# Side-chain replacements in a nanobody against a Pseudomonas antibiotic biosynthesis monooxygenase

The target is an antibiotic biosynthesis monooxygenase from Pseudomonas, possibly a single domain of the full protein. Its site spans helices and loops, and combines several arginines and a glutamine with proline, alanine, valine and tryptophan side chains.

Target sequence: MTIEQHLSCRARPGHEVATGTLLRRLAQVTRRAPGCLGCHLQAPSEATGAWRLTGLWISPEALWAASERPSPWLDELLREHCMTLRASTATLSRDARPAA

Starting nanobody (VHH) sequence: QVQLQESGGGLVQAGGSLRLSCAVSGITFSIYVLYWYRQAPGKQRELVAIITDEGDTYYADSAKGRFTISRDNTKNTVYLQMDNLKPEDTAVYYCNAFGDDGDYWGQGTQVTVSS

Co-folded model of the target and the binder:
Amino acid sequence: MTIEQHLSCRARPGHEVATGTLLRRLAQVTRRAPGCLGCHLQAPSEATGAWRLTGLWISPEALWAASERPSPWLDELLREHCMTLRASTATLSRDARPAA
Amino acid sequence: QVQLQESGGGLVQAGGSLRLSCAVSGITFSIYVLYWYRQAPGKQRELVAIITDEGDTYYADSAKGRFTISRDNTKNTVYLQMDNLKPEDTAVYYCNAFGDDGDYWGQGTQVTVSS
Repeated sequence: MTIEQHLSCRARPGHEVATGTLLRRLAQVTRRAPGCLGCHLQAPSEATGAWRLTGLWISPEALWAASERPSPWLDELLREHCMTLRASTATLSRDARPAA
Repeated sequence: QVQLQESGGGLVQAGGSLRLSCAVSGITFSIYVLYWYRQAPGKQRELVAIITDEGDTYYADSAKGRFTISRDNTKNTVYLQMDNLKPEDTAVYYCNAFGDDGDYWGQGTQVTVSS
């Protein structure tokens, strides 16, 4: 059962570059993790004001195994740079995935 | 068969330098994220450094400014240059390759720093 991982981060004022740097590095590790089918990072638009990282995983077990590893760039992001951070997952099936 | 082989450890006086190497076979090295960990006696294993497949790096606070991780994808080898060594750096150092199809570990190399 595939899982979609979502991370949305609004940077503290003046921390936009640092936040983007840490998220790009987090995406590099994430997309290489066993069972990751892809990982995409979206920069803030004027409308959203938030970074969004989306990962796609072959199974919940793969996501969990990767999440058990040290994540120092996420830790720094949370501690130093994020004003808000939202994280969620969604189970994907053939019926849950958009047809187009 | 995947193999990770660390080398370059040994005994060194405080203030000295060592270069650790980890030769990797049996994987497509260039798409793996490489890690160095260490474990001192009686302590939990701790992360020392990361280098991504694109070359970005992380260093633990205890290593910043003294240690440098690097990789050579033509030799399938990850390195840890350790300068200005301190007795508290004494540990077994492990390389770890994480990616694609697995989570692979070396057997470790002992680093001992005398005062």

Residues are numbered sequentially along each chain, not by an antibody scheme. All structures and outcomes, whether stronger, weaker or unchanged binding, are computational predictions rather than measurements. Each candidate is made from and compared with the reference, the best design up to that point.

## Y35V

Replacing Y35 in CDR1 with valine is expected to reduce affinity greatly. The tyrosine lies against target R69, whereas the valine only grazes target R25, and the nanobody adopts a different pose. An aromatic ring offers a broad surface to an arginine, which valine probably cannot reproduce. The starting design remains the reference.

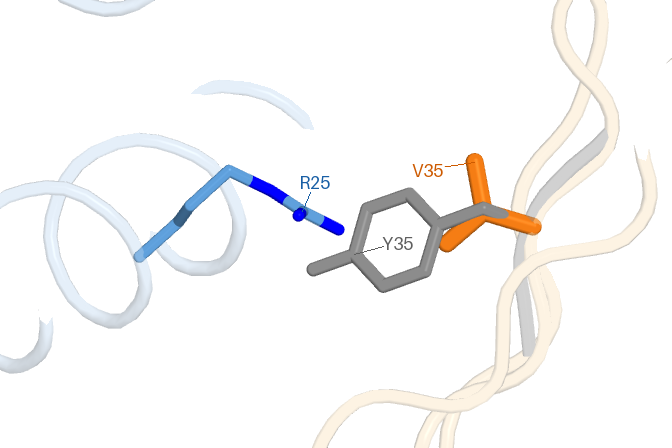
Y35V near target R25, with the earlier binder laid onto the candidate's pose; in the close-ups, the old side chain is gray, the new one orange and target residues blue. Each close-up shows one of several predicted models, with close polar atoms joined by dashes; the text follows the consensus of the predictions, so the two can differ.

## D100E

D100E, in CDR3, leaves predicted affinity about the same. Both residues make a backbone-to-backbone hydrogen bond with target R32, although binder D56 no longer rests against target Q28. Keeping both the charge and the main-chain bond may explain why an extra methylene matters so little. The replacement is not carried forward.

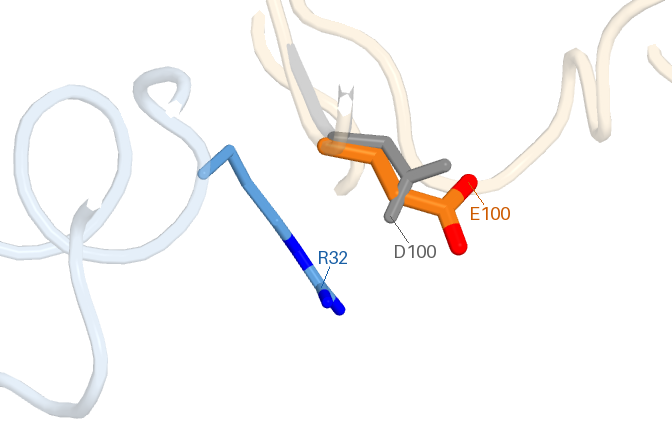
D100E beside target R32.

## G102Y

The calculation strongly disfavors G102Y in CDR3. The glycine makes only marginal contact with target P34, and the tyrosine candidate cannot be placed reliably on the target. A large ring may not fit here, or the loop may need the backbone freedom of glycine, which is retained.

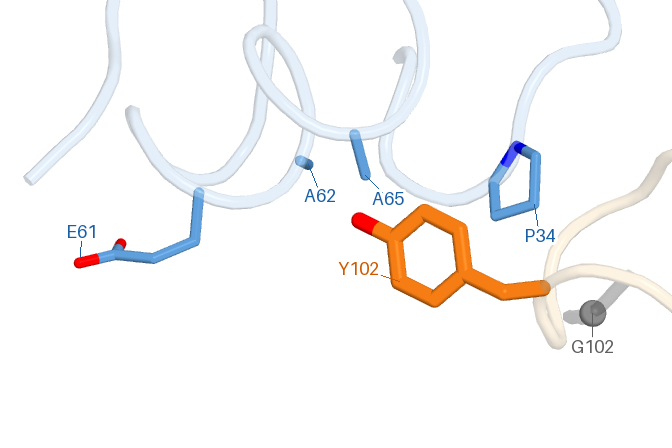
G102Y overlaid on the reference pose, with target P34, E61, A62 and A65.

## G99Y

G99Y, also in CDR3, underperforms by a wide margin in silico. The glycine skims target R32, A33 and P34, while tyrosine yields no dependable binding mode. Added bulk could hold the loop away from the target just where binder D100 makes its backbone hydrogen bond. The reference is unchanged.

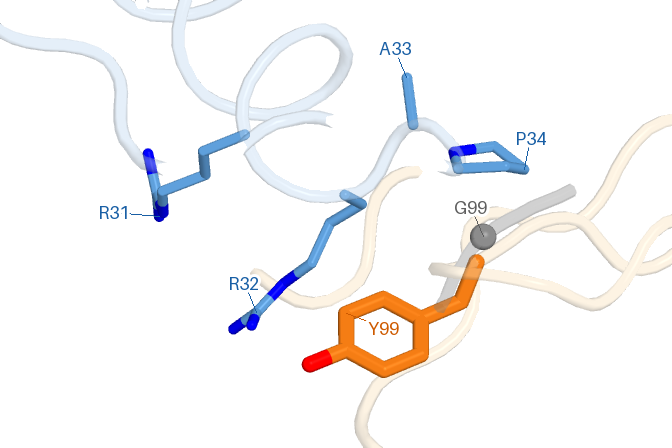
G99Y with target R31, R32, A33 and P34.

## I50W

Tryptophan in place of I50 in CDR2 is expected to reduce affinity sharply. The isoleucine sits against target P72 and W73, a nonpolar patch suited to an aliphatic side chain. With tryptophan, the arrangement of the complex is uncertain, suggesting that the space is too tight for an indole. I50 stays.

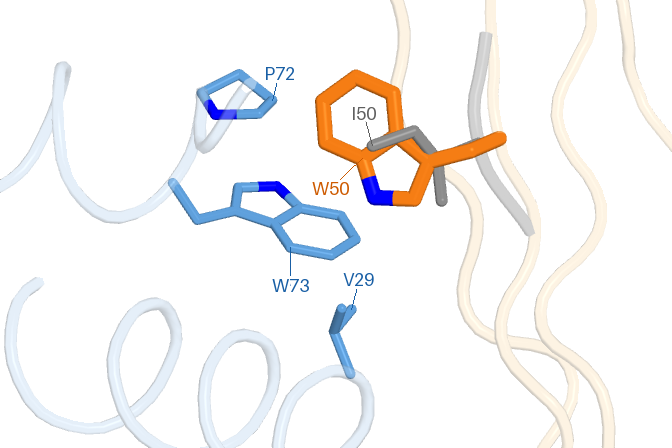
I50W overlaid on the reference pose, with target V29, P72 and W73.

## F98I

F98I in CDR3 is heavily disfavored by the calculation. The phenylalanine touches target A33, P34, A66 and R69, bridging separate stretches of the chain, and the isoleucine candidate has no well-defined pose. Hydrophobicity alone appears insufficient without the reach and flat shape of the ring. The candidate is set aside.

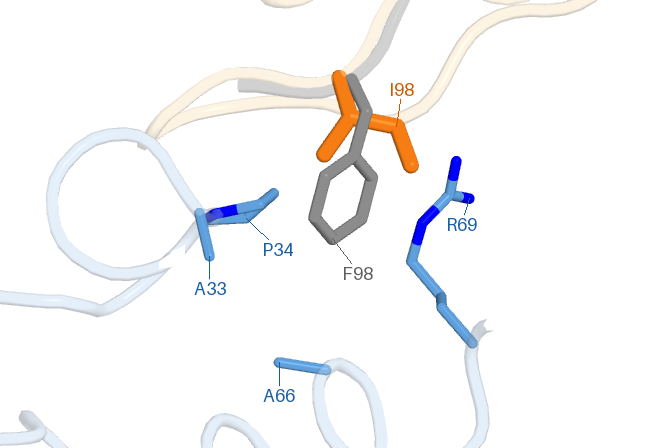
F98I superimposed on the reference pose, among target A33, P34, A66 and R69.

## N96F

The candidate carrying N96F in CDR3 markedly underperforms the reference in silico. The asparagine hydrogen-bonds to target R69, and no reliable complex emerges with phenylalanine. Although rings can pair with arginine, this position seems to call for a small polar partner, and N96 is kept.

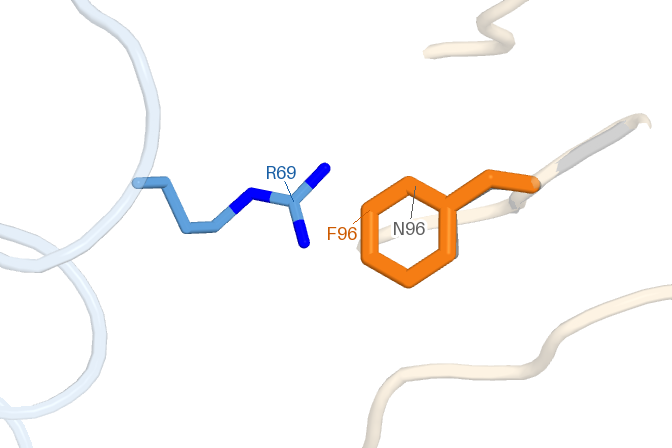
N96F overlaid on the reference pose, beside target R69.

## I31G

I31G in CDR1 is expected to reduce affinity substantially. The isoleucine leans on target R32, whereas the glycine candidate finds no convincing placement. Removing the side chain sacrifices nonpolar surface and may also make the loop more flexible. The replacement is dropped.

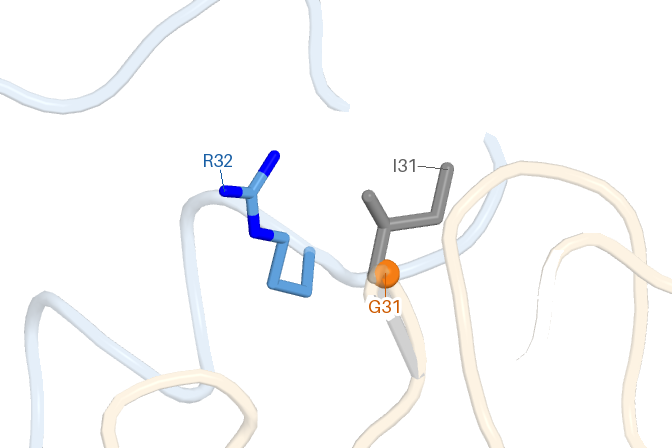
I31G superimposed on the reference pose, beside target R32.

## F98D

The calculation strongly disfavors F98D. No trustworthy pose remains to replace the ring's contacts with target A33, P34, A66 and R69. Aspartate could in principle pair with the arginine, but the other neighbors are nonpolar. Together with F98I, this points to a need for a large aromatic surface, and F98 stays.

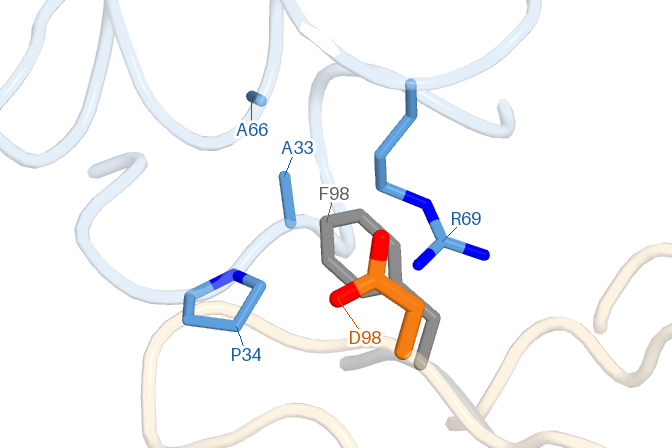
F98D overlaid on the reference pose, among target A33, P34, A66 and R69.

## V33Q

With V33Q in CDR1, the nanobody underperforms severely in silico. The valine nestles against target V29 and R32, and glutamine leaves the binding mode unresolved. A longer, polar side chain is probably a poor match for this close nonpolar contact. The starting design is still the reference.

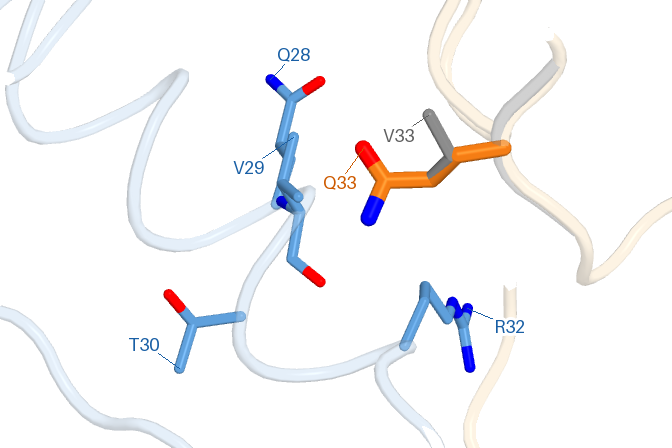
V33Q superimposed on the reference pose, with target Q28, V29, T30 and R32.

## I31L

I31L in CDR1 is expected to enhance affinity. Leucine only brushes target R32, against which isoleucine packs, and binder D56 loses its packing with target Q28, so the contacts do not explain the gain. Read alongside I31G, the result suggests that a sizable aliphatic residue is useful here, perhaps for the shape of the loop. This candidate becomes the reference.

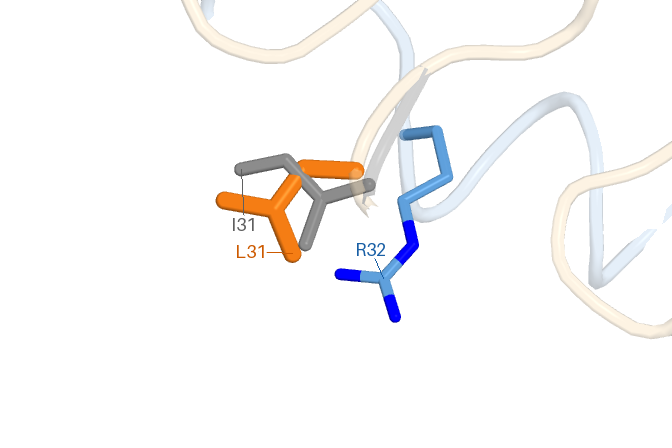
I31L beside target R32.

## E54L

E54L in CDR2 is strongly disfavored by the calculation relative to the new reference. The glutamate lies along target Q28 and forms a salt bridge with target R31, while the leucine candidate cannot be positioned with confidence. Leucine offers packing surface but no charge, so loss of the ion pair is a likely cause. E54 is retained.

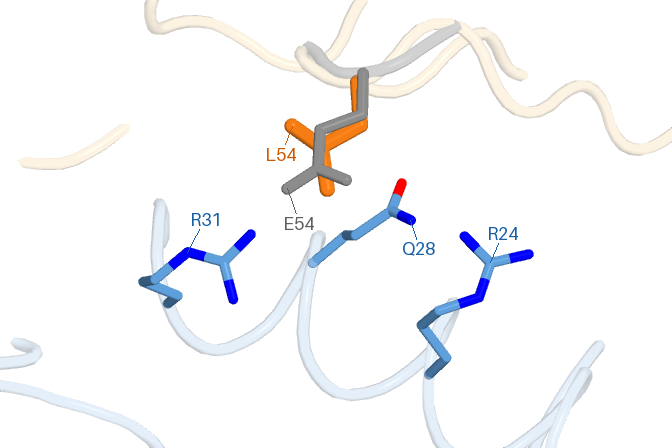
E54L overlaid on the reference pose, with target R24, Q28 and R31.

## D56Y

Exchanging D56 in CDR2 for tyrosine is expected to reduce affinity greatly. The aspartate forms salt bridges with target R24 and R25, rests against R25 and hydrogen-bonds to target Q28. Tyrosine contacts R25 and Q28 but makes none of these polar interactions.

The effect spreads to neighbors: binder T52 loses its hydrogen bond and packing with target Q28, and binder E54 its salt bridge with target R31. A new contact between binder L47 and target P70 apparently cannot make up for the disrupted polar network. D56 stays.

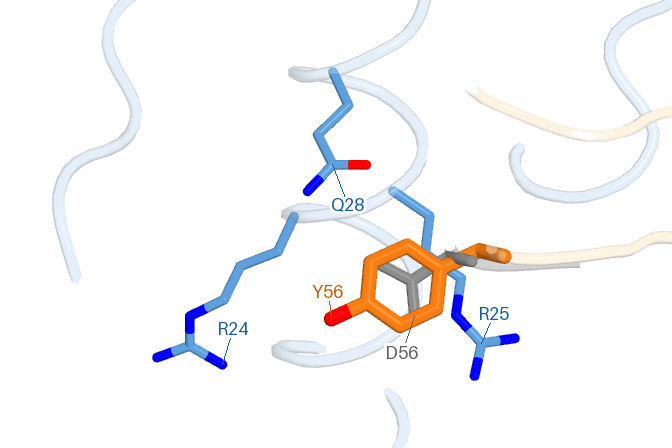
D56Y with target R24, R25 and Q28.

## D100V

D100V in CDR3 underperforms the reference in silico. Valine preserves the backbone hydrogen bond with target R32 and adds packing against it, while binder D56 loses its salt bridge with target R24. Because glutamate is tolerated at position 100 and valine is not, a negative charge may help near this basic surface even without a direct salt bridge. The replacement is not adopted.

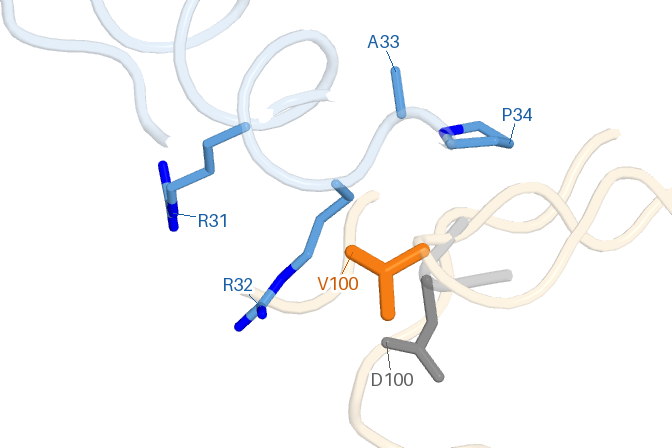
D100V with target R31, R32, A33 and P34.

## E54K

The charge reversal E54K is heavily disfavored by the calculation. Where glutamate engages target Q28 and R31, lysine gives no credible docked arrangement. Repulsion from nearby arginines may contribute, but neutral leucine also fares very poorly, so the missing carboxylate is the simpler explanation. The reference keeps E54.

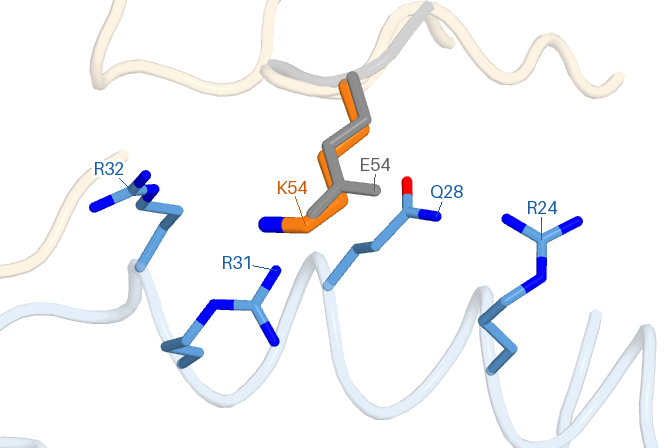
E54K superimposed on the reference pose, with target R24, Q28, R31 and R32.

## T52S

T52S in CDR2 is expected to reduce affinity by a large margin. Threonine hydrogen-bonds to target Q28 and fits against both Q28 and target W73, whereas serine makes only glancing contact with target Q28 and V29. Since serine retains the hydroxyl, the threonine methyl probably both fills space and orients the hydrogen bond. T52 is kept.

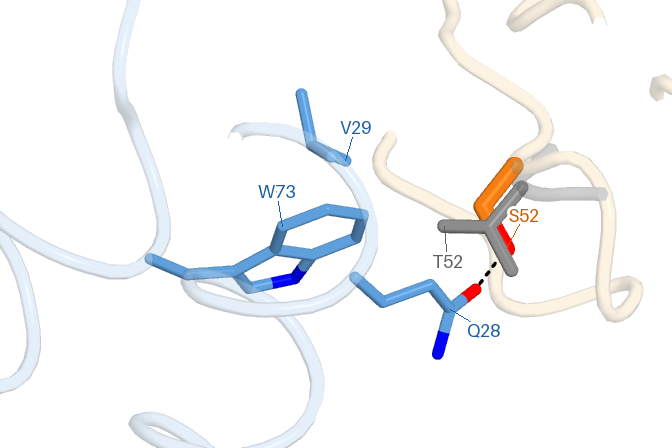
T52S with target Q28, V29 and W73.

## Y58W

Y58W in CDR2 outperforms the reference in silico. Tryptophan covers target P72 and W73, as tyrosine does, and the binder's framework residue L47 gains a contact with target P70. The larger ring system may fit this proline and tryptophan surface more fully. The candidate, now carrying I31L+Y58W, becomes the reference.

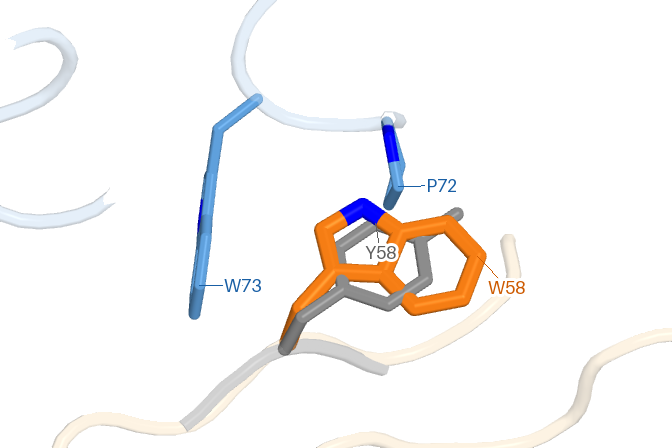
Y58W with target P72 and W73.

## Y35R

The calculation strongly disfavors Y35R in CDR1. The tyrosine rests on target R69, and with arginine the complex has no reliable geometry. Like charges may repel, but the similar result with valine suggests that losing the aromatic ring is the shared problem. The reference stands.

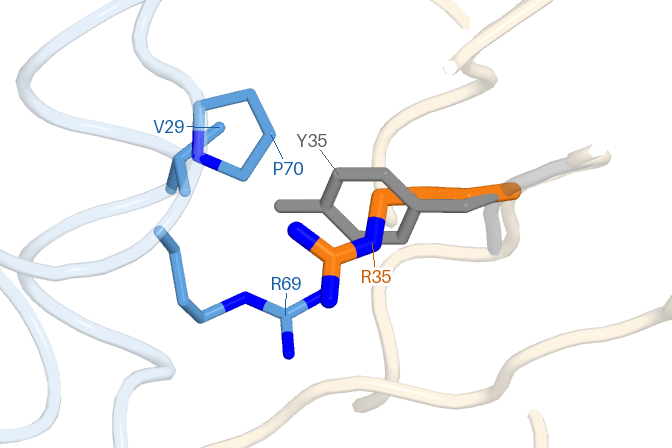
Y35R overlaid on the reference pose, with target V29, R69 and P70.

## The final design and what the predictions favor

The best design overall is I31L+Y58W, which far outperforms the starting nanobody in silico and has a confidently predicted interface.

Final sequence: QVQLQESGGGLVQAGGSLRLSCAVSGITFSLYVLYWYRQAPGKQRELVAIITDEGDTWYADSAKGRFTISRDNTKNTVYLQMDNLKPEDTAVYYCNAFGDDGDYWGQGTQVTVSS

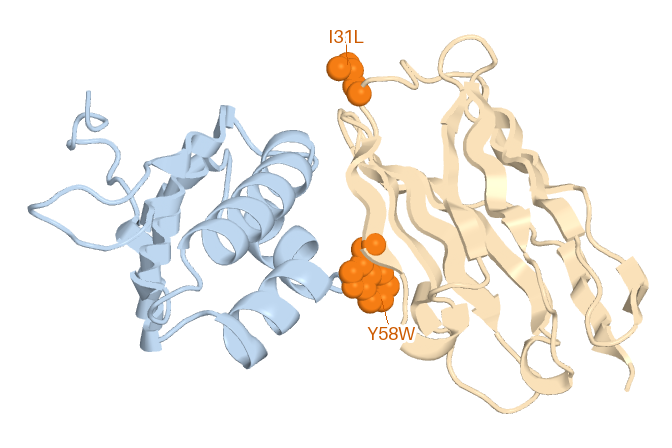
The whole final complex, with the target in pale blue, the binder in pale orange and the side chains of I31L+Y58W as orange spheres.

Opposite the target's helical arginines, the predictions favor an acidic CDR2. Binder D53, E54 and D56 pair with target R32, R31 and R25, respectively, while binder T52, E54 and D56 hydrogen-bond to target Q28. In CDR3, position 100 bonds to target R32 through its backbone and accepts either aspartate or glutamate. Target R69 is met by the aromatic binder residues Y35 and F98, a hydrogen bond from N96 and a salt bridge from D103. The roles of D53 and D103 rest on modelled contacts alone, as neither is varied.

On the nonpolar parts of the site, the preferred size depends on position. The binder's framework residues Y37 and L47, a compact I50 and a large aromatic W58 cover the target surface formed by P70, P72 and W73. In CDR1, a small hydrophobic V33 suits target V29 and R32, and leucine is the best residue tried at position 31 despite its slight contact.

The predictions argue against removing the binder's negative charges at 54, 56 and 100, giving up the rings at 35 and 98, or trimming T52 to serine or position 31 to glycine. They also disfavor glutamine at 33 and large aromatic residues at 50, 96, 99 and 102. The replacements they favor keep a side chain's chemical class and adjust its shape, while preserving the acidic and aromatic groups that face the target's arginines.